# Side-chain replacements in a minibinder against a phosphodiester glycosidase domain

The target is a phosphodiester glycosidase domain-containing protein from Gammaproteobacteria.

Target sequence: MLAFTLAGCGAAAHAPHGSEVNLDGQSYRVVRLDLKHETLSLHWRDPATGAPFASIDALREWAGAHGQRVLFATNAGIYDANAAPLGLHVEDGKTLVPLNLAHGNPASGNFSLLPNGVFAIDRHGHASVETSAAFKAAGKPVRWATQSGPMLVIDGALNPHFLADSGSLKWRSGVCAKTPNEVVFAASEVPVNFHDFARLFRDQLGCRNALYLDGTISQLYVDGEGYAGAPSFMVKPYAGIFAVLVPQ

Starting binder: MLTPKERRKHERLLKLGEKKYKKEVKLYEAGMSSPSFDGESGSTTKDIVDNLKFLIKLEKKVLSQ

Modelled complex:
């Protein structure tokens, strides 16, 4: 029997790709994931040491040491000073940090800017973005989830707390689920305010619900393309990291 | 270094940053809360002024290369 050798060079046919999107002269890196072909997972701590990965570079090094390659990675939701998620954090169906519905804590930063929300992927690979209240009311089990805030777009409307002329310009990152199988991540390549960032998701990307992940520390990595978002010298340690991992 | 398109982008960002800085400095000097403040963490009027000053400095450095 002749050995049939298949050339594996077609593996990138559905690999994550970044695109540049411009809205009102501001530049964004956008990555669309098709969850029917890409498996998105959430990471926080190195299983061997218990320490947070704290960076995409550390996750990439860990993955390489375990026979895997990171095709895509980005920071997840808001966290505290100890690199711990401030709200819901679910890894492979295991809730590591419970849903946080606490009110009025100014120390929680942008998480207390309401409404906050949840980005989740259920066991069938279906993604959603919902306010935290709607997520709780639905009561559905999830496989991967991060809680963050504020919501950028809520049922087609921009978050009403955002001011169009805000001088609070930061490198920002966010996520929406356009359909249960299509997840869109975006990172600003220049500092922008919340209002402009929310308009990207609603008006340019066509998202009915979108969730803010983080500000100045935002990074988005695509294998073969590199990093987008905040300049590397601005990046601080963070907690959760969403990634697409494949065997090497 | 910068392509003509990239240079125009950074020049526009510098101009925008300077415009917002002038507005926010006036509010800060008057002891007022910024009307551009939407409750974001690290975004008091002083924080916005300091961050805009930093961003202006960064854009000037980029444009000088």
């Amino acid at each position: 029997m002749l050995a049939f050798t298949l050339a594996g060079c077609g593996a990138a046919a559905h690999a994550p790709h970044g695109s540049e999107v411009n809205l009102d002269g501001q530049s964004y890196r956008v990555v669309r994931l098709d969850l029917k072909h890409e498996t998105l997972s959430l990471h926080w701590r190195d299983p061997a040491t218990g320490a947070p990965f704290a960076s995409i570079d550390a996750l990439r090094e860990w993955a390489g040491a375990h026979g895997q390659r990171v095709l895509f990675a980005t920071n997840a939701g808001i966290y505290d000073a100890n690199a711990a998620p401030l709200g819901l954090h679910v890894e492979d169906g295991k809730t590591l940090v419970p849903l946080n519905l606490a009110h009025g804590n100014p120390a929680s930063g942008n998480f207390s800017l309401l409404p906050n929300g949840v980005f989740a992927i259920d066991r069938h690979g279906h993604a959603s973005v919902e306010t935290s209240a709607a997520f709780k009311a639905a009561g559905k089990p999830v496989r991967w989830a991060t809680q963050s805030g504020p919501m950028l777009v809520i049922d087609g409307a921009l978050n009403p707390h955002f001011l169009a002329d805000s001088g609070s310009l930061k490198w920002r990152s966010g996520v929406c689920a356009k359909t249960p199988n299509e997840v869109v991540f975006a990172a600003s390549e220049v500092p922008v305010n919340f209002h402009d960032f929310a308009r990207l998701f609603r008006d340019q990307l066509g998202c009915r619900n979108a969730l803010y992940l983080d500000g100045t520390i935002s990074q988005l990595y695509v294998d073969g393309e590199g990093y987008a978002g905040a300049p590397s010298f601005m990046v601080k340690p963070y907690a959760g990291i969403f990634a697409v991992l494949v065997p090497q | 270094m910068l392509t003509p398109k990239e240079r125009r982008k950074h020049e526009r960002l510098l101009k925008l940053g300077e415009k917002k800085y002038k507005k926010e400095v006036k509010l800060y000097e008057a002891g007022m809360s910024s009307p551009s403040f939407d409750g974001e963490s690290g975004s008091t009027t002083k924080d916005i002024v300091d961050n805009l000053k930093f961003l202006i400095k960064l854009e000037k450095k980029v444009l000088s290369q």

All structures and binding effects here are model predictions, so experiments might show something different.

## G17F

Replacing G17 in the binder's first helix with phenylalanine is expected to help a great deal. Glycine makes no steady contact with the target, whereas F17 rests against target L169 and P191. The ring probably covers a nonpolar patch that glycine leaves open. Elsewhere, binder D38 gains a hydrogen bond to target S166, and binder L58 meets target F233. This becomes the working design.

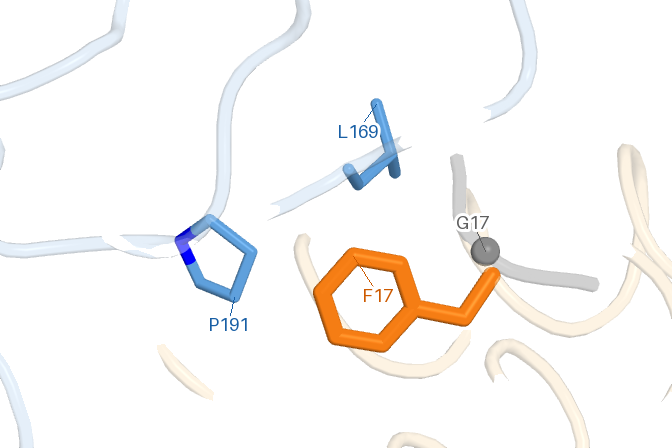
G17F, with the old residue in gray, the new side chain in orange, and target L169 and P191 in blue. In every panel, a dashed line is a polar contact in that particular model; the text goes by what most predictions agree on, which may be fewer bonds.

## L55E and L58W

Together, L55E and L58W in the second helix are expected to hurt badly. In the working design, L55 sits against target W171 and P191, and L58 against target F233. The variant cannot be placed reliably, so its contacts are unknown. A charge on a nonpolar surface could be costly, as could tryptophan's bulk, but this design cannot separate the effects. Both leucines stay.

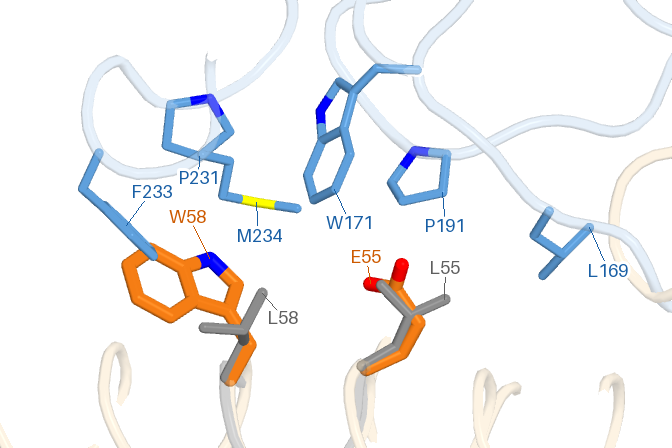
L55E and L58W laid onto the earlier design's pose, near target W171, P191, F233 and M234.

## E40Y and L58F

This design pairs E40Y in the binder's loop with L58F in the second helix, and is expected to hurt. E40 forms salt bridges with target K170 and R172, hydrogen bonds to N110 and S168, and lies against F194. Tyrosine instead contacts target L113, L114 and H161, with a hydrogen bond to the histidine, while binder S41 loses contacts with target G109 and N110. F58 meets target F233 just as leucine does. Losing the acid is the likelier cause, though neither replacement is isolated, and neither is kept.

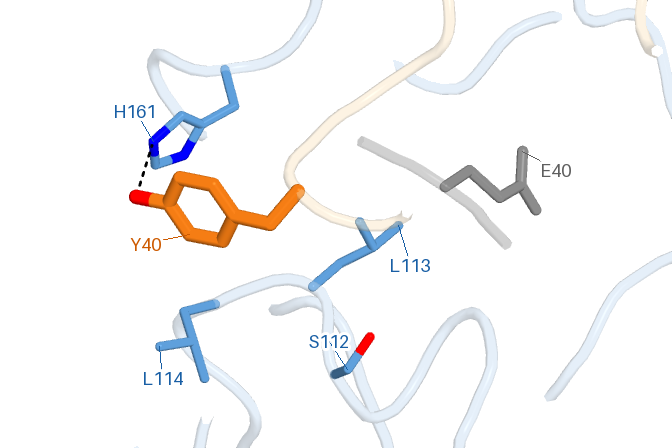
E40Y with the old binder laid onto the new pose, beside target S112, L113, L114 and H161.

## L52R

A large loss in binding is predicted for L52R in the second helix. L52 only brushes target G167 and L169, yet the arginine variant has no dependable pose. Such light contact does not explain the size of the effect, though a long, charged side chain may be hard to accommodate here. The working design keeps L52.

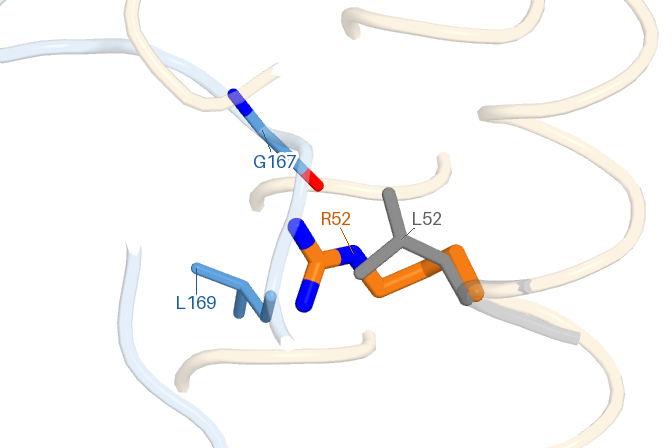
L52R laid onto the earlier design's pose, next to target G167 and L169.

## E40D

Shortening the loop's acid with E40D is expected to make little difference. Aspartate retains the salt bridges to target K170 and R172, but gives up the hydrogen bonds to N110 and S168 and the contact with F194. In this version of the loop, the charge pairing seems to matter more than those extra contacts. E40 stays.

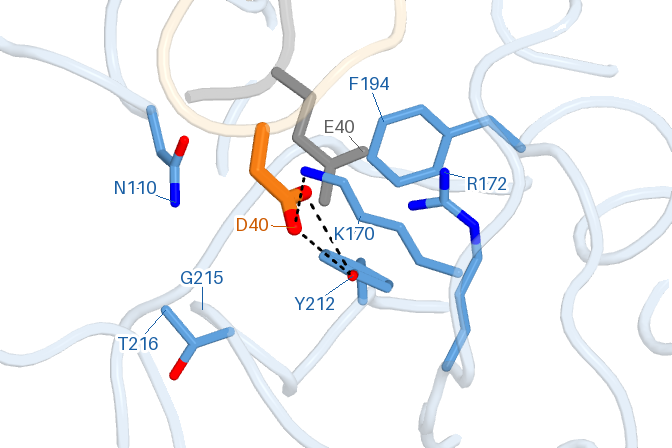
E40D with the old binder laid onto the new pose, among target N110, K170, R172 and F194.

## L52N

Putting asparagine in place of binder L52 is expected to hurt severely. N52 grazes target G167 and L169 much as leucine does, and binder D38 even gains contact with target S166, so the contacts do not account for the loss. Since both arginine and asparagine fare poorly, position 52 may need a nonpolar side chain, perhaps to support the binder's own fold. The replacement is dropped.

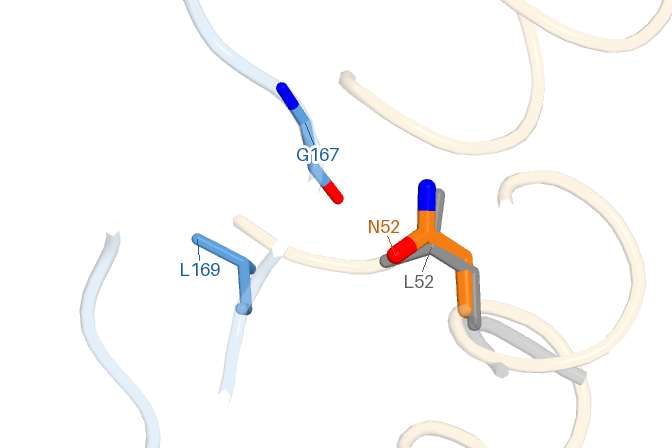
L52N beside target G167 and L169.

## L55S

L55S, in the second helix, is expected to hurt a great deal. It removes the leucine that lies against target W171 and P191, and no reliable pose emerges. Serine is probably too small and polar to cover those rings. Changing position 55 alone is thus enough for a large predicted loss, and leucine remains.

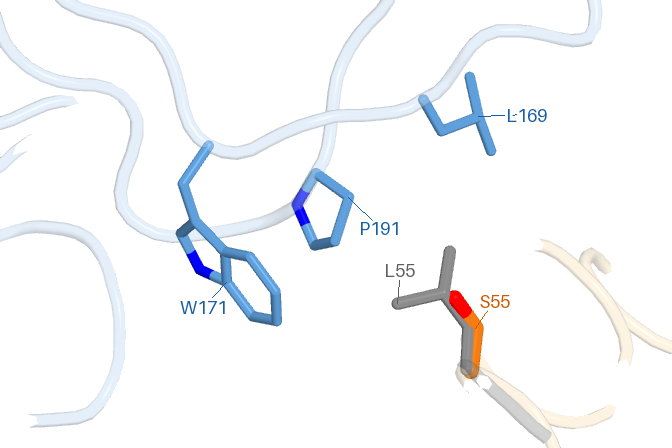
L55S laid onto the earlier design's pose, facing target L169, W171 and P191.

## K9F and S43E

Combining K9F in the first helix with S43E in the loop is expected to help. K9 hardly reaches target V190, while F9 settles against it. S43 only skims target S168, while E43 hydrogen bonds to it and forms a salt bridge with target K170.

The loop adjusts too: binder E40 loses its bridge to target K170, binder F37 meets target H161, and binder S41 gains hydrogen bonds to target S112 and the G109 backbone. The benefit could come from nonpolar contact, charge pairing or both. Both replacements enter the working design.

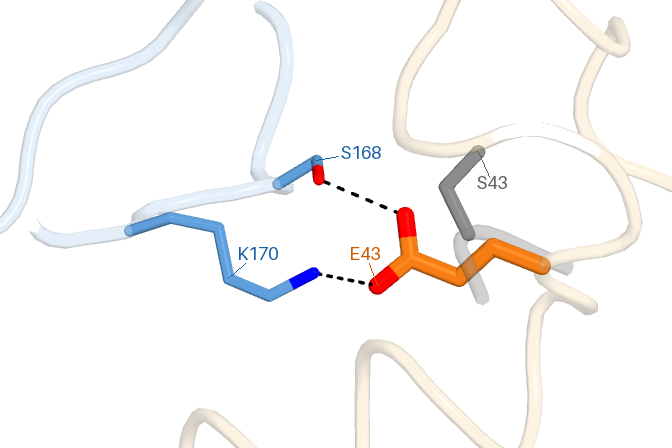
S43E with target S168 and K170.

## F54D

Predicted binding weakens with F54D in the second helix. Phenylalanine leans on target M234, whereas aspartate finds no lasting partner. A short, charged side chain is presumably a poor match for methionine's nonpolar surface. Added contact between binder K23 and target D165 does not compensate, so F54 stays.

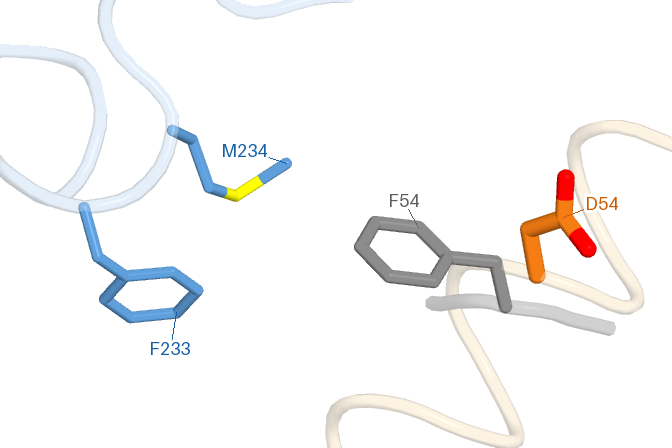
F54D near target F233 and M234.

## E43L

The loop replacement E43L is expected to hurt considerably. Leucine can form neither the hydrogen bond to target S168 nor the salt bridge to K170, and keeps only a glancing contact with S168. Binder S41 also loses its backbone hydrogen bond to target N110. This suggests that the site favors a polar, ideally acidic, partner. E43 is retained.

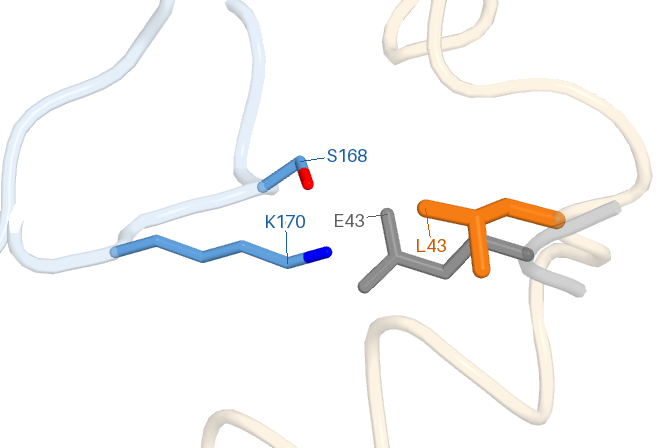
E43L beside target S168 and K170.

## S41P

Proline in place of S41 in the binder's loop is expected to help. P41 keeps serine's contacts with target G109 and L113, but loses the hydrogen bonds to G109, N110 and S112. Binder E40 regains its hydrogen bond to target S168 and its salt bridge to K170. Binder D38 trades a hydrogen bond to target S166 for one to the G167 backbone and loses contact with L163, while binder F37 leaves target H161.

Proline restricts the backbone, so it may hold the loop in a shape that suits the neighboring acids. S41P joins the working design.

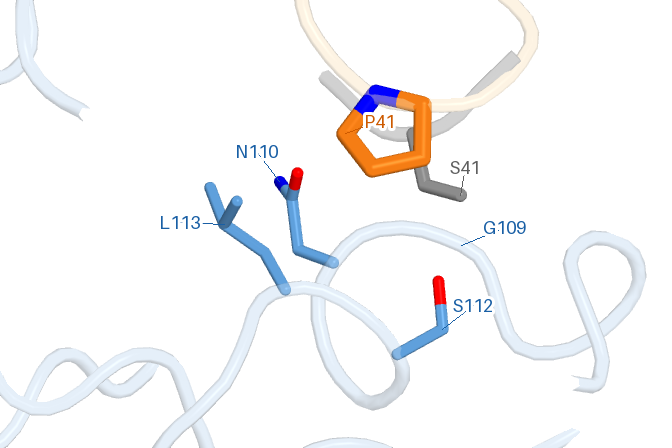
S41P among target G109, N110, S112 and L113.

## K23I and E24Y

Made together in the first helix, K23I and E24Y are expected to hurt. I23 loses lysine's salt bridge to target D165 and makes no steady contact in return. Y24 lies against target G167 and hydrogen bonds to its backbone, which E24 scarcely reaches.

Binder D38, however, loses its own bond to that backbone while gaining contact with target L163. Target S168 also loses its hydrogen bond with binder E40 and its contact with binder I48. Either the missing salt bridge or a disturbed loop could be responsible. Neither replacement is carried forward.

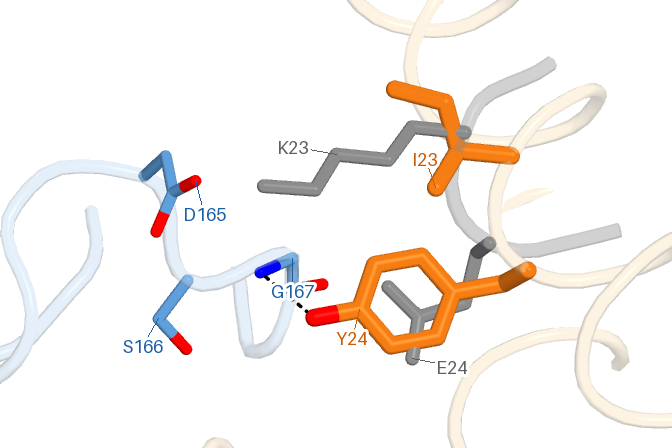
K23I and E24Y alongside target D165, S166 and G167.

## F9A

Trimming F9 to alanine in the first helix leaves predicted binding about the same. The ring's contacts with target S27 and V190 disappear, and binder K20 picks up contact with target G167. The ring therefore seems to add little, which points indirectly to S43E as the more useful part of the earlier pair. The working design keeps F9.

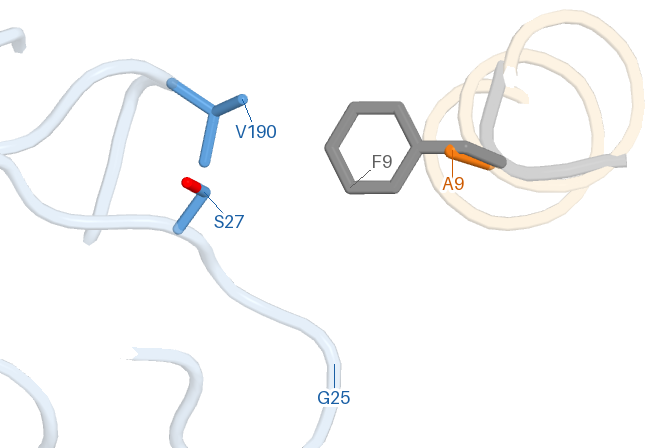
F9A near target G25, S27 and V190.

## I48V

I48V removes one carbon from a side chain in the second helix and is expected to hurt sharply. Isoleucine touches target G167 and S168, but valine reaches only G167. Hydrogen bonds also vanish between binder K20 and the target D165 backbone, binder D38 and the target G167 backbone, and binder E40 and target S168, although D38 gains contact with target L163. Isoleucine may help seat this whole stretch of target loop, and it stays.

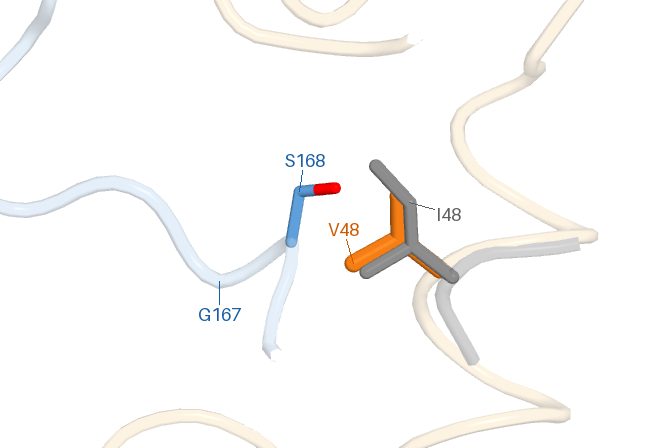
I48V against target G167 and S168.

## L55F

Enlarging binder L55 to phenylalanine is expected to hurt. The ring keeps the contacts with target W171 and P191 and adds L169, while binder L16 reaches target Q26. However, binder K20, D38 and E40 lose the same hydrogen bonds as with I48V. The extra bulk plausibly shifts the binder enough to spoil those polar contacts. The working design is unchanged.

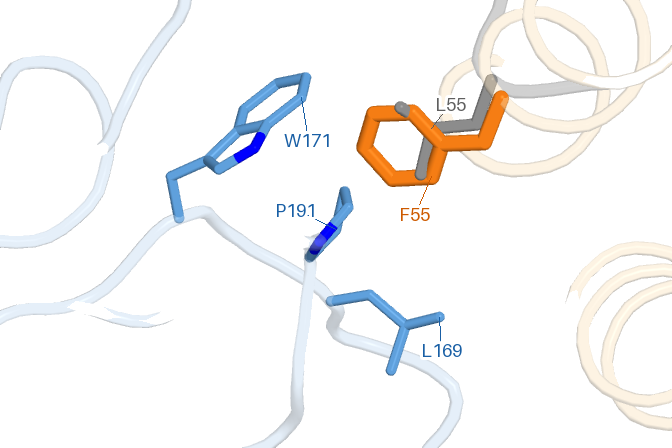
L55F with target L169, W171 and P191.

## E40D alongside P41 and E43

With P41 and E43 now in the loop, E40D is expected to hurt. Glutamate bridges to target K170 and R172, hydrogen bonds to N110 and S168, and touches F194. Aspartate keeps only the K170 bridge. When this replacement is neutral in the earlier design, it still reaches target R172, so the altered loop may be less able to adjust to a shorter side chain. E40 stays.

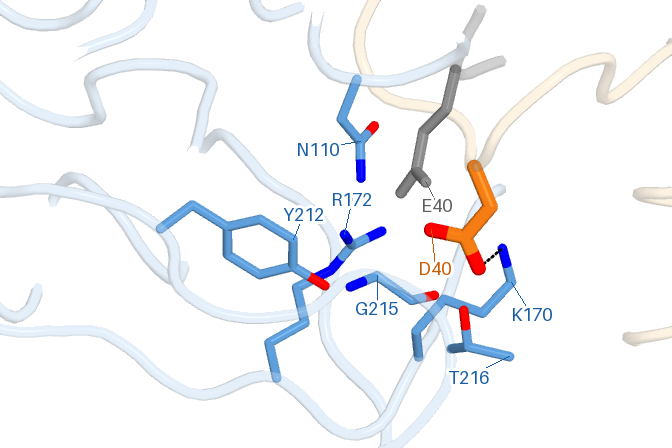
E40D with the old binder laid onto the new pose, near target N110, K170 and R172.

## The final design and what the target favors

The best design carries K9F, G17F, S41P and S43E. It is predicted to bind far better than the start, and its interface is modelled with confidence.

Final binder: MLTPKERRFHERLLKLFEKKYKKEVKLYEAGMSSPSFDGEPGETTKDIVDNLKFLIKLEKKVLSQ

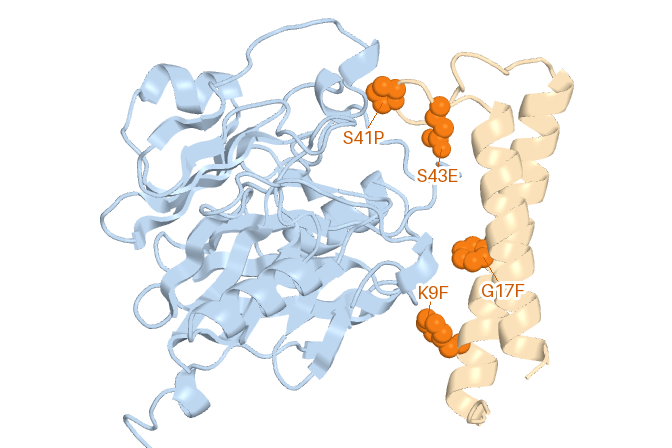
The whole final complex, with the target in pale blue, the binder in pale orange, and side chains that differ from the start as orange spheres.

On the binder's helices, the predictions favor nonpolar side chains of well-matched size. F17 and L55 cover the target patch formed by L169, W171 and P191, I48 fits against target G167 and S168, and F54 meets target F233 and M234. Binder L52 matters more than its modest contacts suggest, whereas position 9 tolerates alanine.

In the binder's loop, they favor glutamates at 40 and 43, facing the polar, basic target site around S168, K170 and R172, with proline at 41. They disfavor uncharged replacements for those acids, a shorter acid at 40 in the final loop, and polar or charged residues at 52, 54 or 55. Even valine at 48 or phenylalanine at 55 is expected to hurt, possibly by disturbing hydrogen bonds to the target loop from D165 to S168.